Antibody Fv variants against a Dreissena polymorpha C1q domain-containing protein

This site on the C1q domain-containing protein of Dreissena polymorpha mixes exposed aromatic rings with glutamines and charged side chains, spread over strands and loops. A binder has to cover the rings while giving the polar groups beside them partners to replace the water they lose.

Target sequence: MANLDHTVEVLHVNQRIEFNNVMLNTGGGYSSSGLFIAPVSGTYLFAFSIHMNRYQQIFTQLMINGNPVNSAITESFSNYGDTQGTAVSIAYVNAGWHVWVEMFHDQQTRIEGSYGGSSFCGTLLA

Starting Fv: VH: EVQLVESGAEVKKPGSSVKVSCKASGGDFRKYMISWVRQAPGQGLEWMGRILPGMRHARYAQKFQGRVTITADESTSTAYMELSSLRSEDTAVYYCARSASGRAGWALAYWGQGTTVTVSS VL: QSALTQPASVSGSLGQSVTISCTGTSSDIDDDSYVSWYQQHPGKAPNLMIYDSNRFPGVSNRFSGSKSGNTASLTISGLQAEDEADYYCSSQINPSREVFGGGTKLTVL

Predicted structure:
């Protein structure tokens, strides 16, 4: 499990979101650079959440071995500022495959790091 | 080089619909916002809505909600704007516009040539 | 009737500077808003000049933009005849709403 400990500027399409504050890393597959390398083959559950405040939007995707698996849409609307978008995925992952979250849309934006609302987690199920 | 080419001028009767096309080239069509902006004769610019083609995710100005539909066809790199229940005040030039990258991603950087729609009886 | 207020017209002499204002409520322009400026010559599509106080690539350094509080400003220095056009500000406060100013006709004397 990892989250953000500061606000992150996202400048480029395909920029990896670096959930830098590592809270749990059983098996050692995760790096503070935002990359998970599967230590064993199996069925995994992954979840990520993106917290944004007023006037921001981001379209994010979970990437497994270079392929998009699932997406989250996070948009803040006028008058209410803070929003959170979450995607949950179950997938078979081979040992050594890379898993990360990246921006789909090519638009400069900011992801909030306050309150632990922007996070990534994963676990082997079977 | 980014280019947006719109469909030709149209003359429509009140109560009908119009569908304007916008073919985009230059870059990955899926990843850039396409917006629609209209301009009535002698008037200013009016934002109608936008779409992110790769997600088929559209948003509309409240004024047009219920009358406008914005869609995209990835296979032809073409966005569409359909305005229904036309009235004479819908007579305008209709522009499509595409966002740029990064910090300019919120701005309308590239514009089509405009499509004149005339609504008359 | 636009949500962003611009002067209807401004004028300046060749070689001088002019500033065009764009004012909204806090709902339309604030520190988090993305404000852009567009130039439109008669019969042409608008051209992006300024985005969030930055010049779009290829735009002359005679054009500059700023924002303070609920007001954005476009300044054109060293006025040239080809600067005579309509100028629109825009603000995108949220993903479902972009607003334009009413436009300002610049006359070069």
């Amino acid at each position: 499990m990892a989250n953000l400990d500061h606000t992150v500027e996202v400048l480029h399409v395909n920029q990896r979101i670096e959930f830098n504050n590592v809270m749990l890393n059983t098996g050692g597959g995760y790096s503070s650079s935002g990359l998970f390398i599967a230590p064993v083959s199996g069925t995994y559950l992954f979840a990520f959440s993106i917290h944004m405040n007023r006037y921001q939007q981001i379209f994010t995707q979970l990437m497994i071995n270079g392929n998009p698996v699932n997406s989250a849409i996070t948009e803040s609307f006028s008058n209410y500022g803070d929003t959170q978008g979450t995607a949950v995925s179950i997938a078979y992952v081979n040992a050594g495959w890379h898993v990360w979250v990246e921006m789909f849309h090519d638009q400069q934006t900011r992801i909030e790091g306050s309150y632990g609302g922007s996070s990534f987690c994963g676990t082997l199920l079977a | 080089e980014v280019q947006l080419v719109e469909s030709g001028a149209e003359v429509k009767k009140p109560g009908s619909s119009v569908k304007v096309s916008c073919k985009a080239s230059g870059g990955d069509f899926r990843k850039y916002m396409i917006s629609w902006v209209r301009q009535a004769p002698g008037q200013g610019l009016e934002w109608m809505g936008r779409i992110l083609p790769g997600m088929r995710h559209a948003r509309y100005a409240q004024k047009f909600q219920g009358r406008v539909t914005i869609t995209a066809d990835e296979s032809t790199s073409t966005a569409y704007m359909e305005l229904s229940s036309l009235r004479s005040e819908d007579t305008a030039v209709y522009y499509c516009a595409r966002s740029a990258s990064g910090r300019a991603g919120w701005a309308l950087a590239y514009w089509g040539q405009g499509t004149t729609v005339t609504v008359s009886s | 009737q636009s949500a962003l207020t611009q002067p209807a017209s401004v004028s300046g002499s060749l070689g001088q500077s002019v500033t065009i204002s764009c004012t909204g409520t806090s709902s339309d322009i604030d520190d988090d808003s993305y404000v852009s400026w567009y130039q439109q010559h008669p019969g042409k599509a608008p051209n992006l000049m300024i985005y969030d106080s930055n010049r779009f690539p290829g735009v002359s350094n005679r054009f500059s933009g700023s924002k303070s509080g609920n007001t954005a400003s476009l300044t054109i220095s060293g006025l040239q005849a080809e600067d005579e056009a309509d100028y629109y500000c825009s603000s995108q406060i949220n993903p479902s709403r972009e607003v334009f100013g009413g436009g300002t006709k610049l006359t070069v004397l």

All structures here are computer models, and every effect on binding is predicted from them rather than measured. Binder residues are marked HC (heavy chain) or LC (light chain), and residues without a prefix belong to the target. Numbering is sequential along each chain and follows no antibody scheme. Each round mutates the parent sequence, meaning the best design so far.

Round 1. HC R103D reverses the charge of a CDR-H3 arginine that forms a salt bridge with E9 and rests against Q108. Summary for HC R103D: a large predicted setback. The complex cannot be modelled reliably, so the new contacts are unknown. A short, acidic side chain probably loses the ion pair and may repel E9.

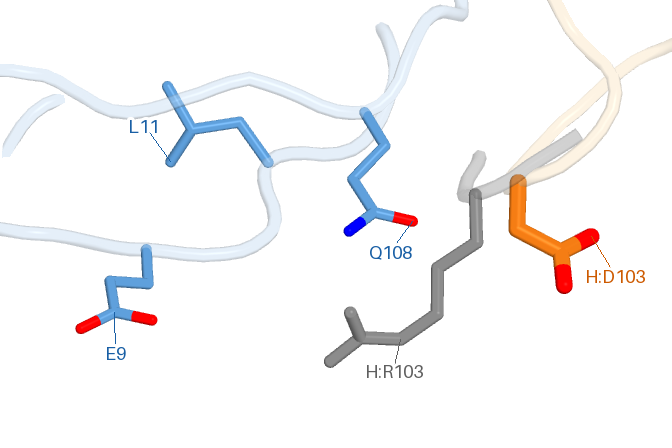
HC R103D, with the old side chain in gray, the new one in orange and target residues E9, L11 and Q108 in blue. Here and below, any dashes link polar atoms that lie close in one sampled model; the description keeps to bonds found in a majority of the models.

Round 2. HC M33A shortens a CDR-H1 methionine that lies against F59. Introduced into this binder, it is a major setback for predicted binding. No dependable binding mode emerges. A lone methyl group likely falls short of F59 and leaves a gap beside the ring.

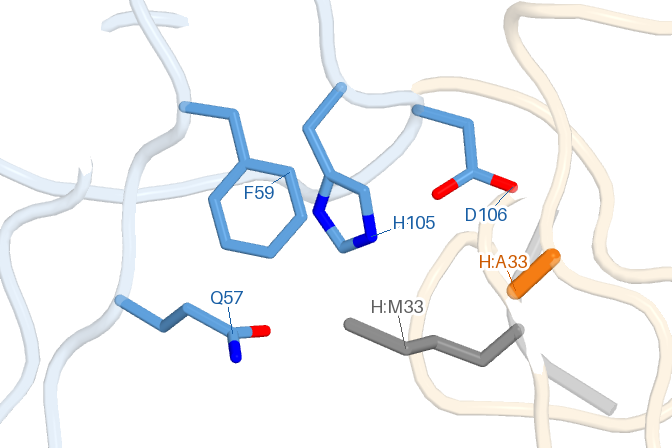
HC M33A with target residues Q57, F59, H105 and D106.

Round 3. HC L52I alters a CDR-H2 leucine nestled against F59, F104 and H105. Predicted binding after the mutation is far worse than that of the parent sequence. The Fv's placement becomes uncertain. The two residues are isomers, so shape is the likely issue: isoleucine branches closer to the backbone and may fit poorly among the rings.

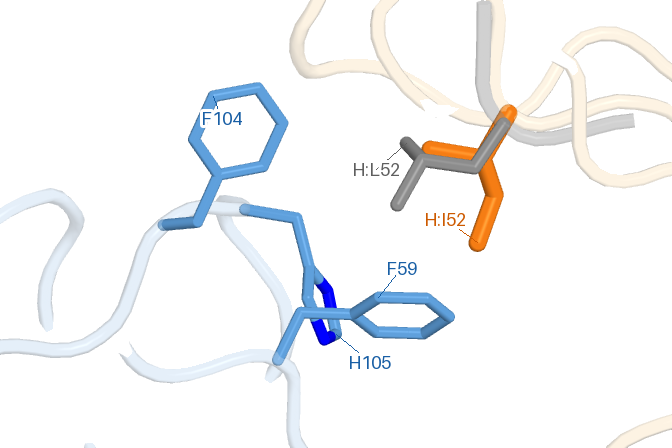
HC L52I with target residues F59, F104 and H105.

Round 4. HC R59K replaces a CDR-H2 arginine that pairs with E75. Summary for HC R59K: a predicted setback. The model is too uncertain to assign contacts. Lysine keeps the charge, which suggests that arginine's reach or its broad, flat guanidinium group also matters.

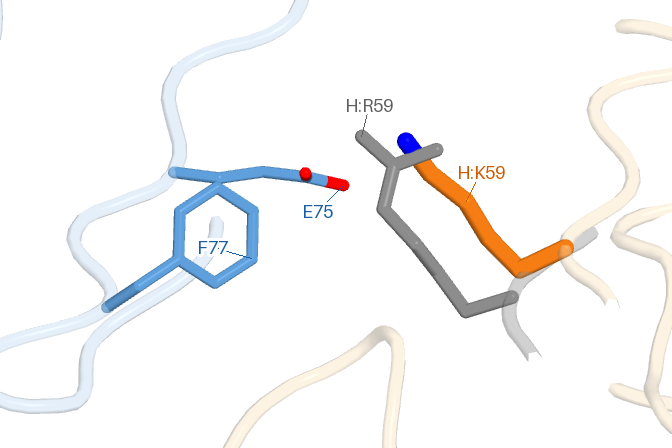
HC R59K with target residues E75 and F77.

Round 5. HC M33P puts proline in place of the methionine touching F59. In this binder, the mutation is a large setback for computed binding. There is no trustworthy pose to inspect. Proline, like alanine, probably lacks the reach to cover F59, and it may also distort the backbone.

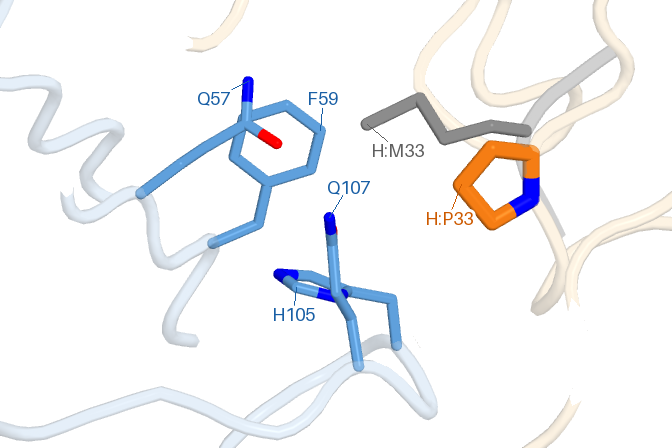
HC M33P with target residues Q57, F59, H105 and Q107.

Round 6. HC R103Y substitutes a neutral aromatic for the arginine that meets E9 and Q108. Binding is predicted to be much worse than that of the parent sequence. The bound arrangement is again unresolved. Tyrosine and aspartate differ greatly in size, but neither can form a salt bridge with E9, so the missing positive charge is a plausible common cause.

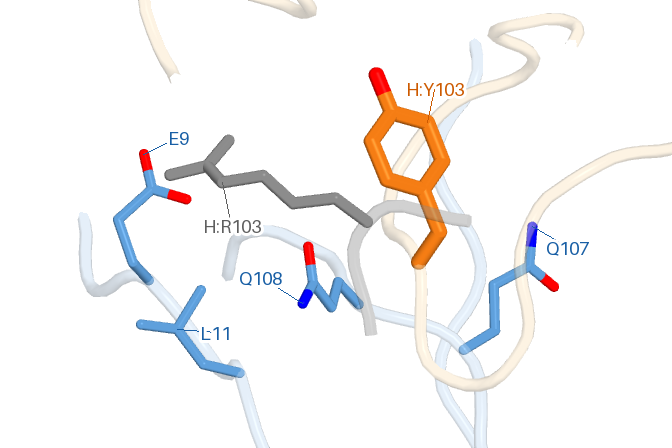
HC R103Y with target residues E9, L11, Q107 and Q108.

Round 7. HC M55P changes a CDR-H2 methionine that stretches across F59, Q61 and F104. Summary for HC M55P: a severe predicted setback, leaving the starting Fv as the parent sequence. The new contacts cannot be read with confidence. Proline likely gives up the long, flexible side chain's packing and restricts the loop.

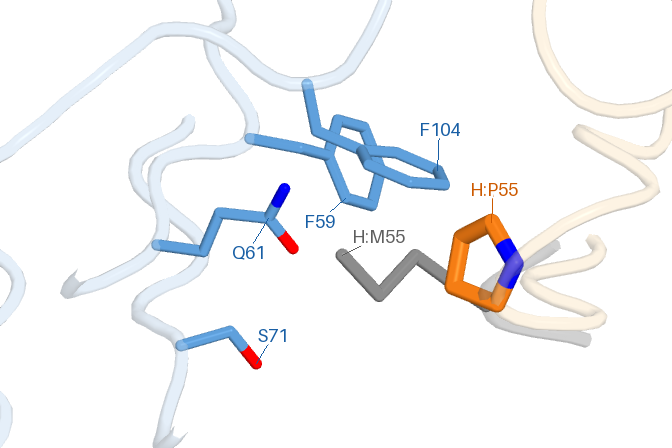
HC M55P with target residues F59, Q61, S71 and F104.

Round 8. LC Q92Y replaces a CDR-L3 glutamine that has no lasting contact with the target. Introduced here, it is an improvement for predicted binding and joins the parent sequence. The tyrosine only grazes Y55 and Q57. HC W106 trades packing against Q57 for Q108, HC R50 loses its salt bridge with E75, and LC I93 leaves Y55. The ring may reshape the neighbouring loops, but these contacts do not clearly explain the gain.

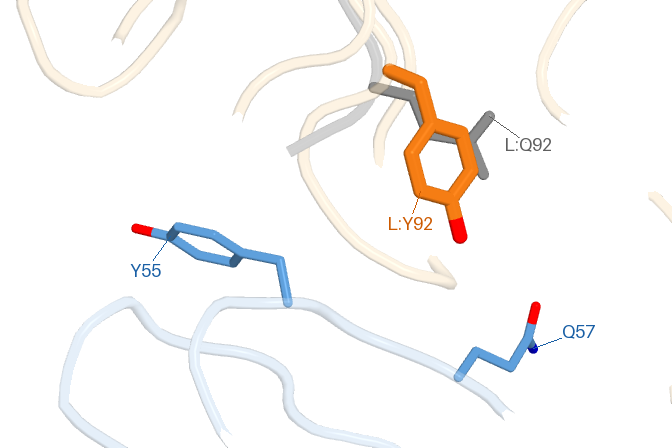
LC Q92Y with target residues Y55 and Q57.

Round 9. HC M33F puts an aromatic ring where methionine meets F59. Modelled binding is better than that of the parent sequence, and the mutation is carried forward. Phenylalanine keeps the F59 contact and also reaches Q57 and Q107. Its broad nonpolar face probably fills space that alanine and proline would leave open.

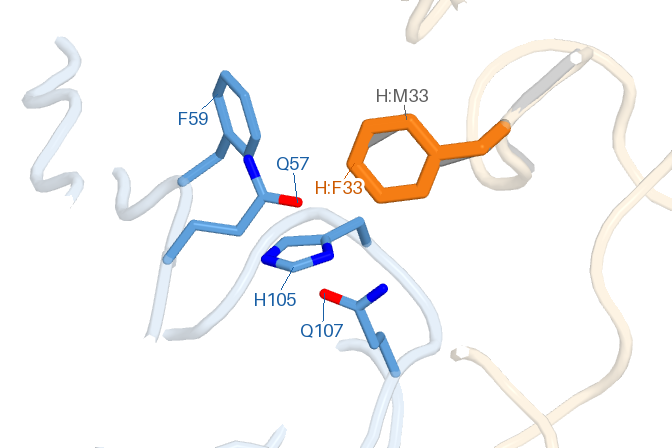
HC M33F with target residues Q57, F59, H105 and Q107.

Round 10. LC N94G removes a CDR-L3 side chain that, in the current parent, leans on F77 and hydrogen-bonds to its backbone. Summary for LC N94G: a predicted improvement, which is kept. Glycine merely brushes Y55 and S76, but LC D30 now packs against Y55 and hydrogen-bonds to it, and HC W106 meets Q56. HC H57 loses its hydrogen bond to E75. Glycine's small size and flexibility may let the light chain settle around Y55.

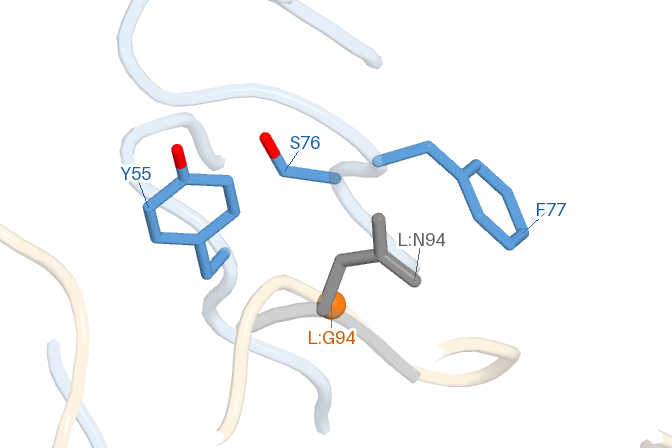
LC N94G with target residues Y55, S76 and F77.

Round 11. LC S33D adds a negative charge at a CDR-L1 serine in slight contact with Y55. In this binder, it is a setback for predicted binding. The aspartate finds no steady partner, LC D30 lets go of Y55, and LC D32 stops packing against R54, although HC H57 regains its bond to E75. Another carboxylate in an already acidic loop may push its neighbours out of position.

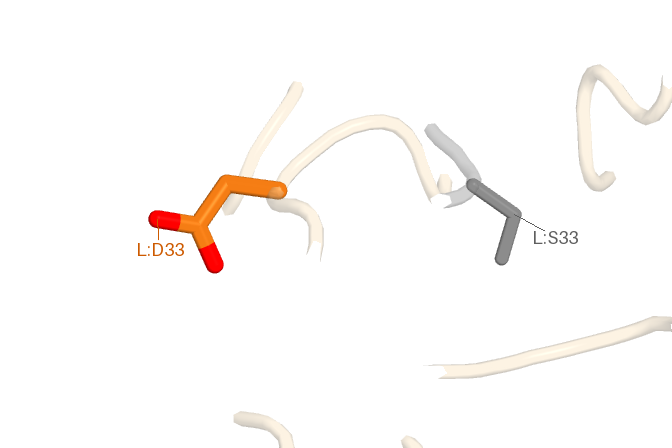
LC S33D, with the old binder laid onto the new pose and no target residue close enough to be drawn.

Round 12. HC L52Y enlarges the leucine that sits against F59, F104 and H105. Computed binding afterwards is far worse than that of the parent sequence. Tyrosine keeps those partners and adds a hydrogen bond to the F104 backbone, and some new packing appears elsewhere. However, HC K31 loses its packing and hydrogen bond with F104, and HC M55 shifts from Q61 to I73. The larger ring seems to displace its neighbours, which, with the isoleucine result, suggests a space closely matched to leucine.

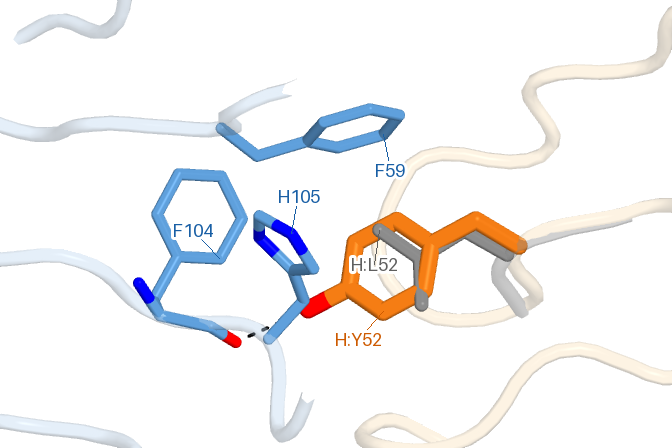
HC L52Y with target residues F59, F104 and H105.

Round 13. HC R30Y replaces a CDR-H1 arginine that only skims F104. Summary for HC R30Y: a predicted setback. Tyrosine packs against F104, while HC K31 loses its hold on that residue and leans on D106, and HC Y32 loses its hydrogen bond to D106. These losses probably outweigh the new packing, including that of HC F33 with Q107 and HC W106 with Q108.

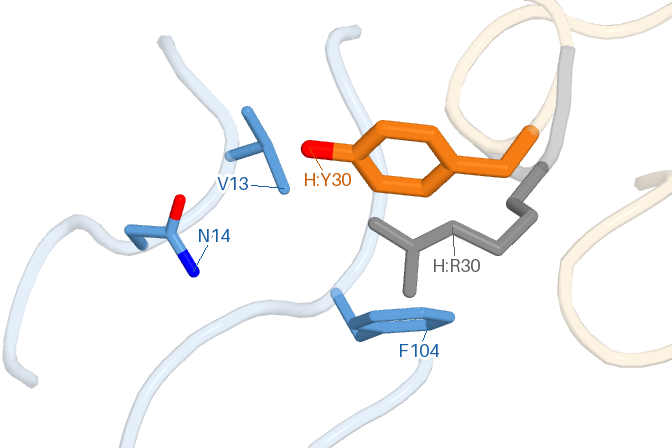
HC R30Y with target residues V13, N14 and F104.

Round 14. HC F33Y adds a hydroxyl to the ring that now rests against Q57 and F59. Introduced into this Fv, it is a setback for modelled binding. Tyrosine hydrogen-bonds to Q57 and packs against Q57 and Q107, but no longer against F59. LC Y92 also loses the hydrogen bond it makes to Q57 in the parent. The hydroxyl may draw the ring away from F59 while competing for a glutamine that already has a partner.

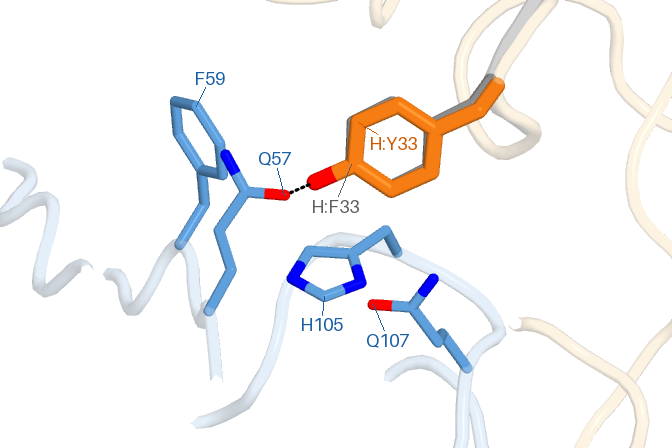
HC F33Y with target residues Q57, F59, H105 and Q107.

Round 15. HC R59K is now made in the updated parent, where the arginine pairs with E75 and also lies against F77. Predicted binding is worse than that of the parent sequence. Lysine keeps the salt bridge but loses F77, and LC Y92 loses its bond to Q57. HC F33 gains contact with Q107, and HC H57 bonds to E75. As in round 4, charge alone appears insufficient to replace arginine.

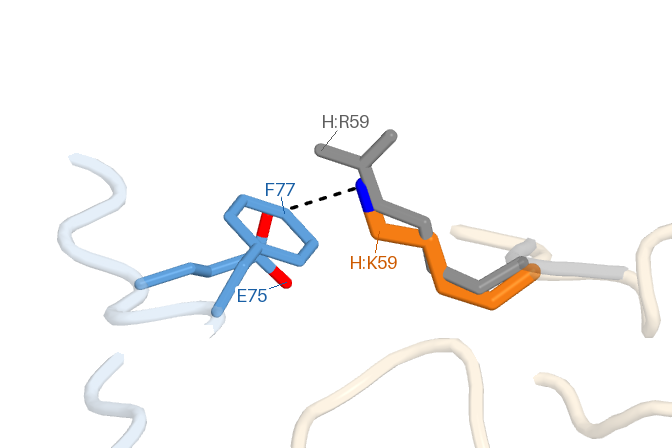
HC R59K with target residues E75 and F77.

The best design of the series is that of round 10, which carries HC M33F, LC Q92Y and LC N94G. It ranks far above the starting Fv in predicted binding, and its interface is modelled with confidence.

Final Fv: VH: EVQLVESGAEVKKPGSSVKVSCKASGGDFRKYFISWVRQAPGQGLEWMGRILPGMRHARYAQKFQGRVTITADESTSTAYMELSSLRSEDTAVYYCARSASGRAGWALAYWGQGTTVTVSS VL: QSALTQPASVSGSLGQSVTISCTGTSSDIDDDSYVSWYQQHPGKAPNLMIYDSNRFPGVSNRFSGSKSGNTASLTISGLQAEDEADYYCSSYIGPSREVFGGGTKLTVL

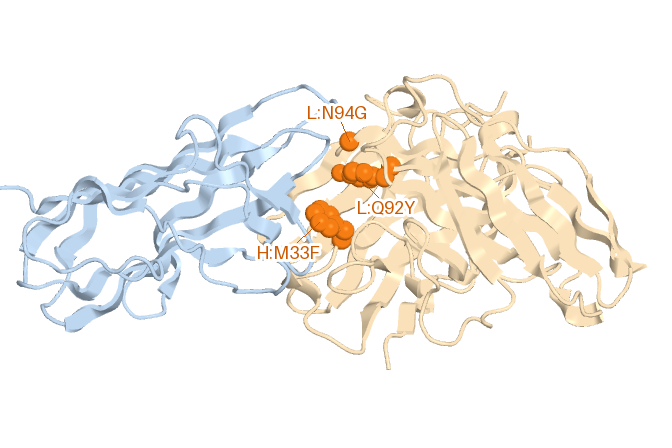
The final complex, with the target in pale blue, the binder in pale orange and the side chains that differ from the start as orange spheres.

The predictions favor closely fitted nonpolar side chains over F59 and F104: phenylalanine at HC 33, leucine at HC 52 and methionine at HC 55. Around this patch they favor arginines that both pair and pack, HC R103 with E9 and Q108, and HC R59 with E75 and F77. In the light chain they favor tyrosine at LC 92 beside Q57 and glycine at LC 94, with LC D30 and LC D32 left free to engage the loop bearing R54 and Y55. HC K31, HC Y32 and CDR-H3, including HC W106, hold the target loop from F104 to Q108 through hydrogen bonds and packing, although most of these positions are untested.

The changes to avoid are short side chains or proline over the aromatic patch, a differently branched or bulkier residue at HC 52, replacement of the arginine at HC 59 or HC 103, and an extra acid at LC 33. Tyrosine at HC 30, HC 33 or HC 52 adds a contact but displaces others and lowers predicted binding, so the models favor keeping the existing fit around F59 and F104 intact.